# Fitting a nanobody to ribosome hibernation promoting factor

The surface this nanobody covers is mainly β-sheet, where a phenylalanine lies among polar and charged side chains, bordered by a helix. It belongs to ribosome hibernation promoting factor from Verrucomicrobiota.

Target sequence: MKQHDVIISGHNMELTEAIKNMVHEKAEKLFEHDDHIIRMRVELDYDTHNSSHQAEFIAKGQLEVRGNDHFASAATNDLYKSIDDMVSKLDRMLRRRSRMNKVKRKDTHPVDIPAEIPKAS

Starting nanobody: EVQLLESGGGEVQPGGSLRLSCAASGFTFSKGYMSWYRQAPGKQREWVSVILDDGSTMYAESVKGRFTISRDNAKNTLYLQMSSLRAEDTAVYYCAKAVYTGDYRPEYWGQGTLVTVKP

Structure prediction before any mutation:
């Protein structure tokens, strides 16, 4: 089923249905880009500690992709822009991963990556 | 060459605290993702926390509010302050550095430091 696992949390702000819907819309583009995404976690925060300057909306994202995690954050004075900037960073990371997959196809012996055991130096 | 060395593990009672350290060398410390992972006996390694190049942090749901990731760029050291420890936190803890050149998995890992929370 195509119901994607997107987990949204908010700190110092209310998560309205409009905000949740917008996050889901932006996340959908990422899931369409890469079938290997397992879960996306989004944390939204309103930072008032910057009281001598304009307050900021912080959007943090984690993509759990098979064997890999991708992380990004953005902070601006506009929640929508912060979410969009964070998602754009994750999207660029996915595109770079796609290019690496093409390189591995040319090389029939992909580089070994320590998955679940520490790499011995 | 990149080297990561964890320390600070040990035995602690439930509700106790520990601070893990990860001494790093061989790269520009302030410009990469640094993260903590853990692996309990017989389980897959799981992500715990990350600190990004802009100082942003994220935490796995199971440790939010109890663990704090930080780093000291002058000492090239990553920290994980663990509080309110539970039996479920027993694991070998690893610090990791990701190489962002199209490979999205952490490329460099430390040897790990064992944290045991005794009932």
């Amino acid at each position: 089923m195509k119901q994607h696992d997107v987990i949204i949390s908010g700190h110092n702000m209310e998560l309205t249905e409009a905000i949740k819907n917008m996050v889901h819309e932006k996340a959908e583009k990422l899931f369409e880009h890469d079938d290997h995404i397992i879960r996306m976690r989004v944390e939204l925060d309103y930072d008032t500690h910057n009281s001598s300057h304009q307050a900021e909306f912080i959007a943090k994202g984690q993509l759990e992709v098979r064997g890999n995690d991708h992380f990004a954050s953005a902070a601006t004075n506009d929640l929508y822009k912060s979410i969009d900037d964070m998602v754009s960073k994750l999207d660029r990371m996915l595109r770079r991963r796609s290019r690496m997959n093409k390189v591995k196809r040319k090389d029939t012996h992909p580089v070994d990556i320590p998955a679940e055991i520490p790499k011995a130096s | 060459e990149v080297q990561l060395l964890e320390s600070g593990g040990g035995e602690v009672q439930p509700g106790g605290s520990l601070r893990l350290s990860c001494a790093a060398s061989g790269f520009t410390f302030s410009k990469g993702y640094m993260s903590w992972y853990r692996q309990a006996p017989g389980k897959q390694r799981e992500w715990v926390s990350v600190i990004l190049d802009d100082g942003s942090t994220m935490y796995a749901e199971s440790v939010k509010g109890r663990f704090t990731i930080s780093r000291d760029n002058a000492k090239n050291t990553l920290y994980l302050q663990m509080s309110s420890l539970r039996a479920e936190d027993t694991a070998v803890y690893y610090c990791a550095k990701a190489v962002y050149t199209g490979d999205y998995r952490p490329e460099y890992w430390g040897q790990g430091t064992l944290v045991t929370v005794k009932p």

All structures and binding effects come from computer modelling and scoring, not measurement. Numbering is sequential along each chain, and residues are the binder's unless labelled as the target's.

At the start, Y33, W47 and V50 surround target F71. CDR2 lies across the strands bearing target K60 and S73, while CDR3 touches target N68, H70 and M93. Each variant is compared with its parent, the best design so far.

## V50G

V50G, in CDR2, gives a poorer predicted binder. Valine rests against target F71, and with glycine the model finds no reliable complex. Removing the side chain probably leaves a gap beside the ring.

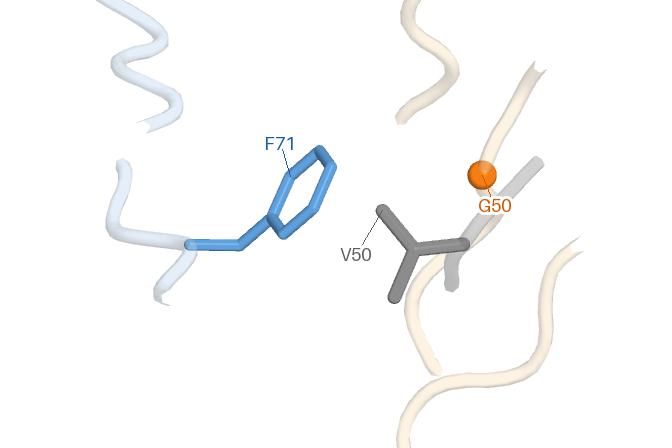
V50G beside target F71, with the old side chain gray, the new residue orange and the target blue. Only one of the repeated predictions is pictured each time, with dashes for its possible hydrogen bonds; a bond that most other predictions lack is treated as absent in the text.

## A98N

With A98N in CDR3, the modelled interaction gets stronger, and this variant becomes the parent. Neither residue touches the target steadily. The binder shifts and Y104 leaves target H70 and M93, so the contacts do not explain the gain.

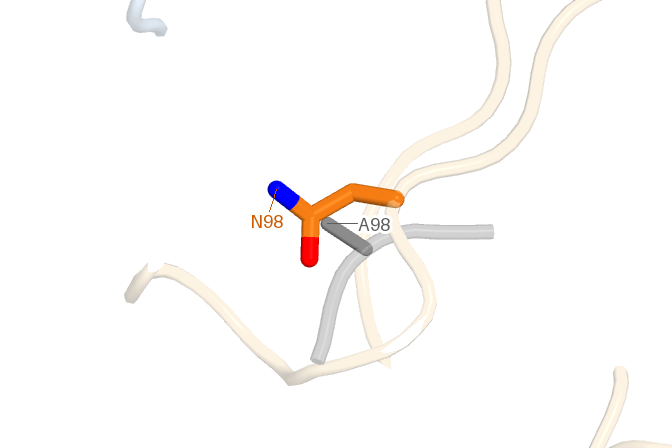
A98N, with no target residue near enough to draw.

## M58T and Y59K

The CDR2 pair M58T and Y59K is inferior by the score. In the parent, M58 spans target E43, K60, G61 and Q62, and Y59 grazes target E43. The variant docks differently, with T58 against target N21 and M22 and a backbone hydrogen bond linking K59 to target N21. Threonine may be too short to cover the original patch.

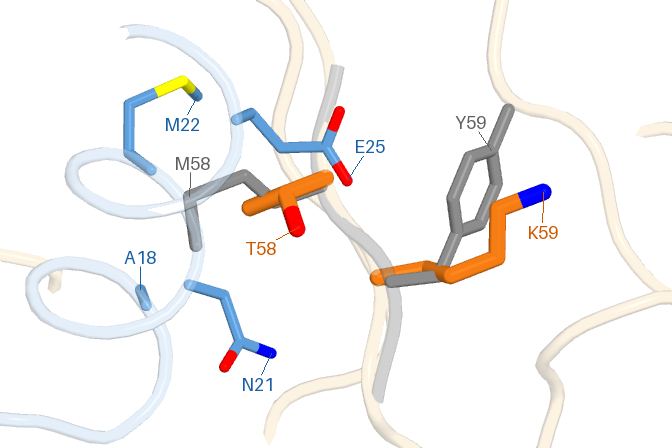
M58T and Y59K near target N21 and M22, with the parent overlaid on the new pose.

## S35T, L52Y and M58E

Combining S35T in CDR1 with L52Y and M58E in CDR2 makes a far poorer predicted binder. In the parent, S35 skims target F71 and L52 covers target F71 and A72; the variant cannot be placed reliably. Crowding at the ring or loss of methionine's nonpolar surface could be responsible.

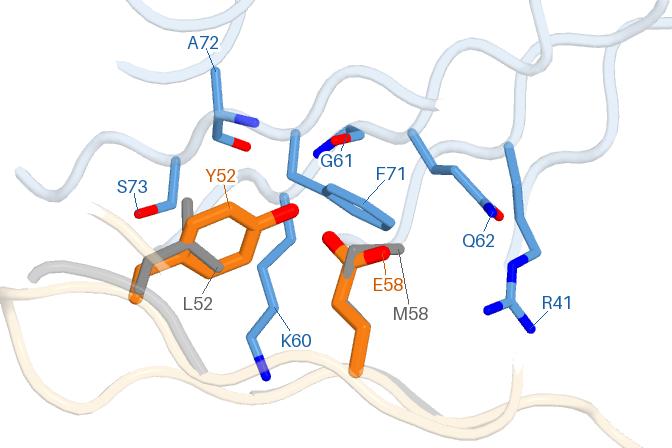
M58E and L52Y overlaid on the parent's pose, near target K60, Q62 and F71.

## D54K, M58Y and G102W

D54K and M58Y in CDR2, with G102W in CDR3, make the modelled interaction much weaker. No dependable complex emerges. Lysine cannot mimic the hydrogen bond from D54 to target S73, and tyrosine may fit the strands less well than flexible methionine. G102 has no stable contact to lose, though added bulk could matter.

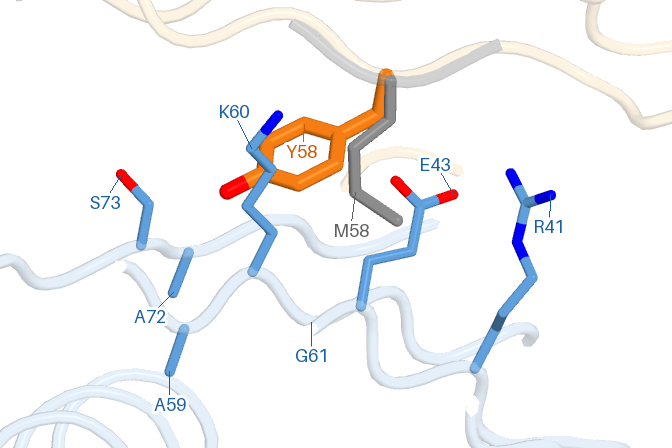
M58Y overlaid on the parent's pose, near target R41, E43, K60 and G61.

## V50M, L52F and Y59W

The variant carrying V50M, L52F and Y59W is far inferior by the score. All three CDR2 side chains grow, and the docking becomes uncertain. Since V50 and L52 both touch target F71, overpacking there is plausible, but no single replacement can be blamed.

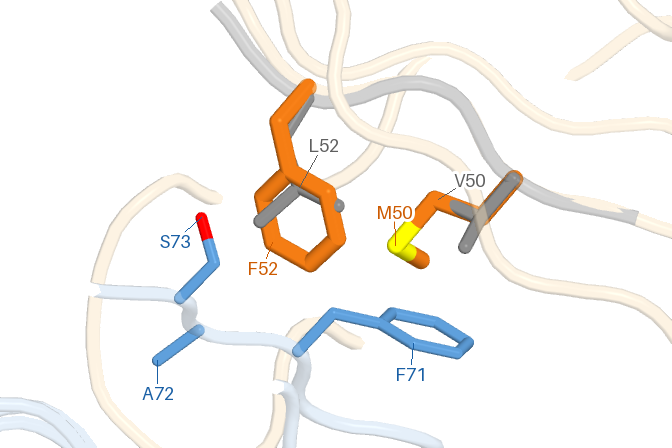
L52F and V50M overlaid on the parent's pose, beside target F71, A72 and S73.

## T57I and R105Y

T57I in CDR2 and R105Y in CDR3 yield a far better predicted binder, and both are carried forward. Position 57 keeps its backbone hydrogen bond to target K60. Whereas R105 sits near the like charge of target R97, Y105 lies against target M93 and R96, and G102 gains a backbone hydrogen bond to target R96. Trading repulsion for aromatic packing is a likely explanation, although isoleucine may contribute.

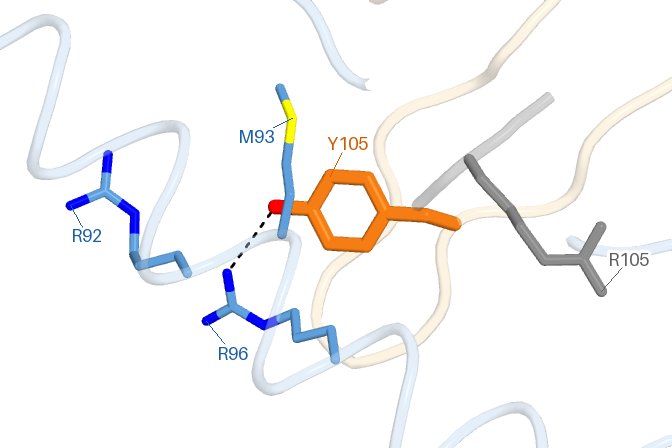
R105Y near target R92, M93 and R96, with the parent overlaid on the new pose.

## G102D and E107S

After G102D and E107S in CDR3, the modelled interaction is much weaker. D102 touches target R92, M93 and R96 but lacks glycine's backbone hydrogen bond, and S107 drops a faint contact with target N68. Y104 moves from target M100 to target H70 and R97, while Y105 leaves target M93. The loop may need glycine's flexibility more than a complementary charge.

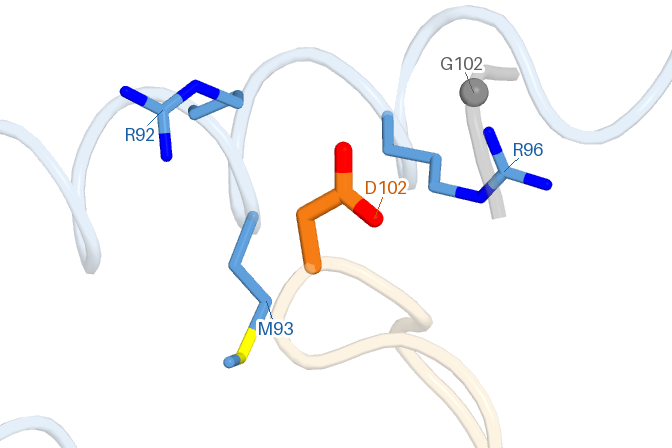
G102D near target R92, M93 and R96, with the parent overlaid on the new pose.

## V50I

V50I alone gives a far poorer predicted binder. Isoleucine still meets target F71, but the binder shifts and Y105 loses target R96. Together with V50G, this suggests a closely fitted space where one extra carbon can disturb distant contacts.

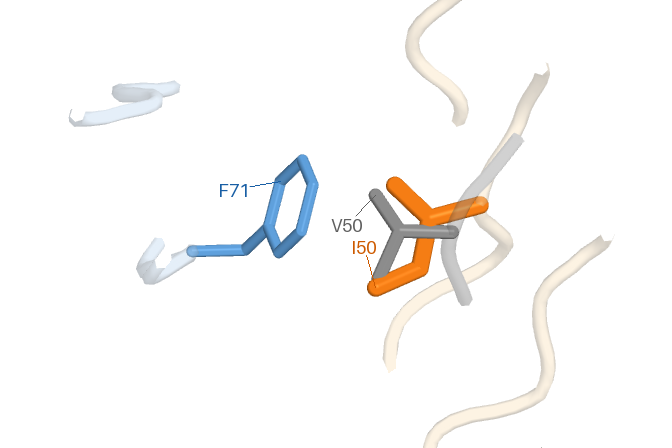
V50I beside target F71.

## Y33T, P106R and E107S

Y33T in CDR1, with P106R and E107S in CDR3, is superior by the score and gives the new parent. Where proline makes no lasting contact, R106 lies against target R99 and forms a salt bridge with target D112. S107 hydrogen-bonds to target N68, as does framework Y37 to target D69. The smaller T33 still touches target F71, now joined by S35. The added polar pairings probably help, though none is tested alone.

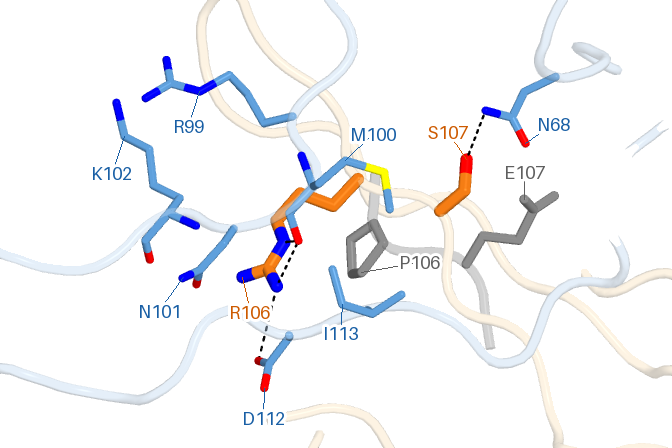
P106R and E107S near target N68, R99 and D112.

## I57T, N98F and G102E

The modelled interaction weakens greatly with I57T, N98F and G102E. T57 preserves the backbone bond to target K60. N98, which now hydrogen-bonds to the backbone of target D69, gives way to a ring against target F71. Position 102 switches its backbone bond from target R96 to target R99, and D103 and Y105 lose their main-chain bonds to target R97. CDR3 appears to slip out of register.

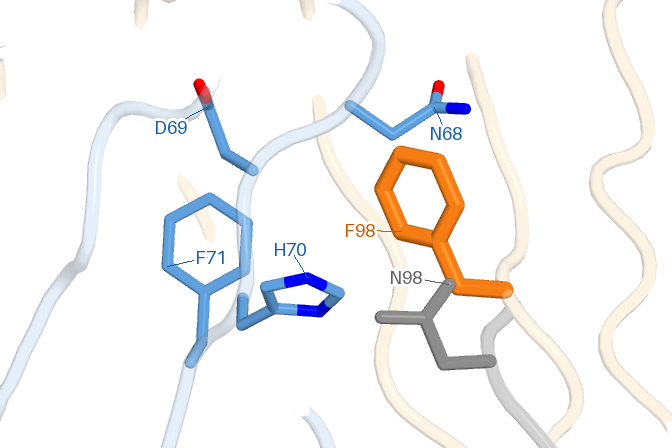
N98F near target D69, H70 and F71.

## S56R

S56R, in CDR2, is far inferior by the score. Serine fits against target K60, whereas arginine only brushes target I58, K60, S73 and A75. The binder shifts, costing S35, M58 and D103 a contact each. A long cation seems ill suited beside this lysine, through size, charge or both.

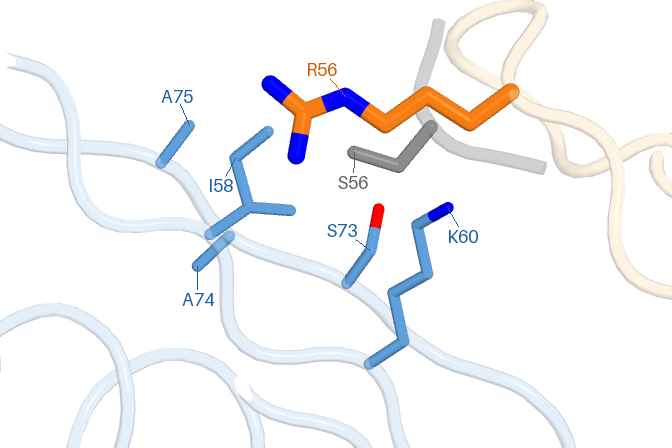
S56R near target I58, K60, S73 and A75.

## D53E, G102D and Y105D

D53E in CDR2, combined with G102D and Y105D, produces a poorer predicted binder. Position 53 has no stable contact either way. Y105 lies against target N68, H70 and R96 through S98, pairing its backbone with target R97 and R99; aspartate retains only glancing contacts. D102 again lacks the bond to target R96. Opposite charge apparently cannot replace this fit.

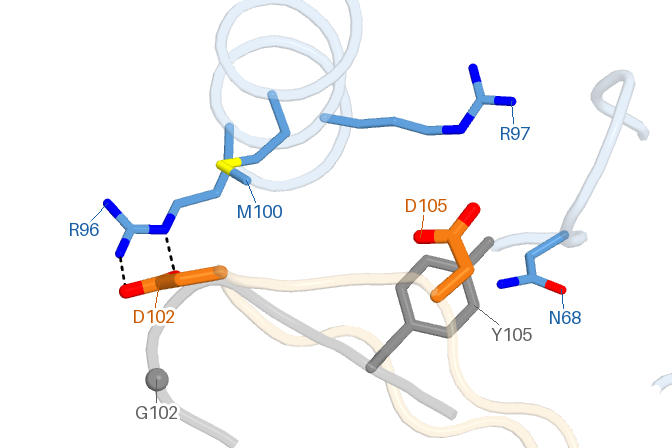
Y105D and G102D near target N68, R96 and R97, with the parent overlaid on the new pose.

## N98S and R106P

With N98S and R106P, the modelled interaction gets much weaker. The hydrogen bond to target D69 and the salt bridge to target D112 disappear, and Y100 leaves target H70. Both parent side chains may help anchor CDR3.

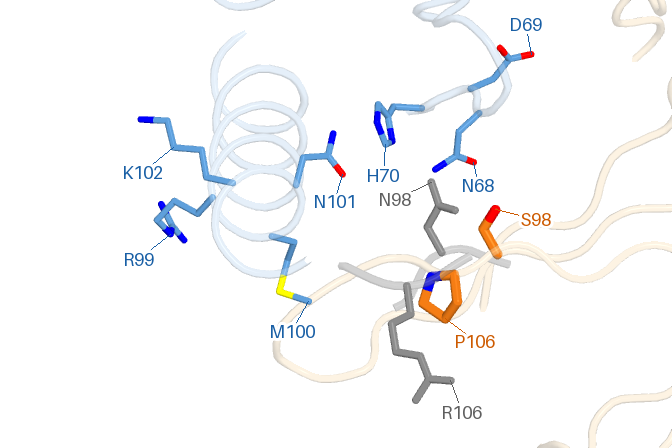
R106P and N98S near target D69, H70 and R99.

## D54E and Y100F

D54E in CDR2 and Y100F in CDR3 make a far poorer predicted binder. E54 still hydrogen-bonds to target S73. Y100 hydrogen-bonds to target H70 and touches target M93 and R96, but F100 keeps only the methionine contact. N98 and D103 also lose hydrogen bonds. The missing hydroxyl is a likely cause, though the longer glutamate could also displace the binder.

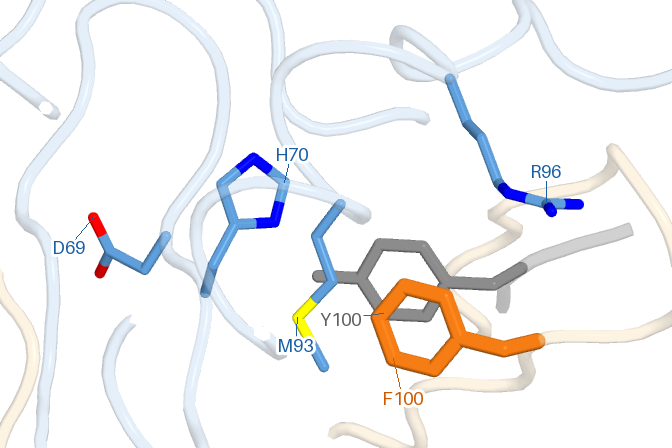
Y100F near target H70, M93 and R96.

## L52F, Y104E and R106Y

L52F in CDR2, with Y104E and R106Y in CDR3, leaves the score essentially unchanged, and the parent stays. F52 adds contacts with target K60 and S73, while D54 loses its hydrogen bond. Y106 gives up the salt bridge to target D112, but E104 forms one with target R99, which Y104 only touches. The gains and losses may cancel.

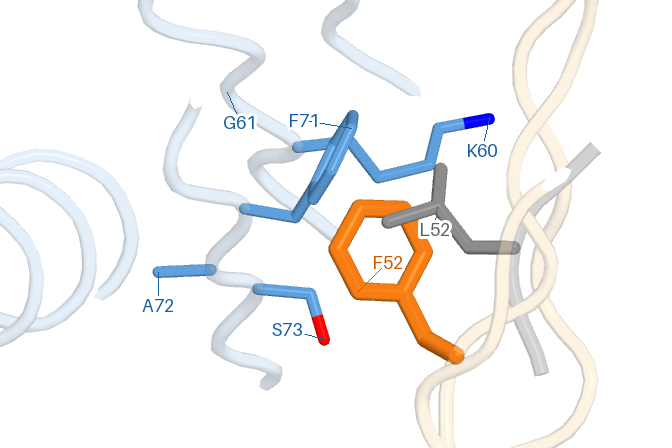
L52F near target K60, F71, A72 and S73.

## The resulting design

The best design carries Y33T, T57I, A98N, R105Y, P106R and E107S. It is a far better predicted binder than the starting nanobody, with a confidently modelled interface.

Final sequence: EVQLLESGGGEVQPGGSLRLSCAASGFTFSKGTMSWYRQAPGKQREWVSVILDDGSIMYAESVKGRFTISRDNAKNTLYLQMSSLRAEDTAVYYCAKNVYTGDYYRSYWGQGTLVTVKP

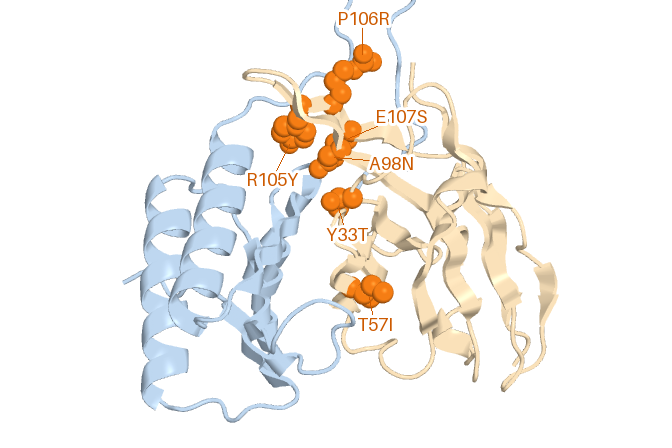
The final complex, with the target pale blue, the binder pale orange and changed side chains as orange spheres.

## What this target wants

On the sheet, the predictions favor a snug, largely nonpolar cradle for target F71, built from T33, S35, W47, V50 and L52. Valine is preferred at 50, while 52 tolerates phenylalanine in one combination. A small S56 and flexible M58 suit the surface around target K60, and Y37 and D54 supply hydrogen bonds.

In CDR3, they favor backbone pairing with the target loop from R96 to R99, supported by glycine at 102 and tyrosine at 105. Polar side chains complete the fit: N98, Y100, R106 and S107 meet target D69, H70, D112 and N68, respectively. Most of these preferences are inferred from combined replacements.

The predictions argue against resizing V50, placing arginine at 56, or putting acids at 102 and 105 simply because the target loop is basic.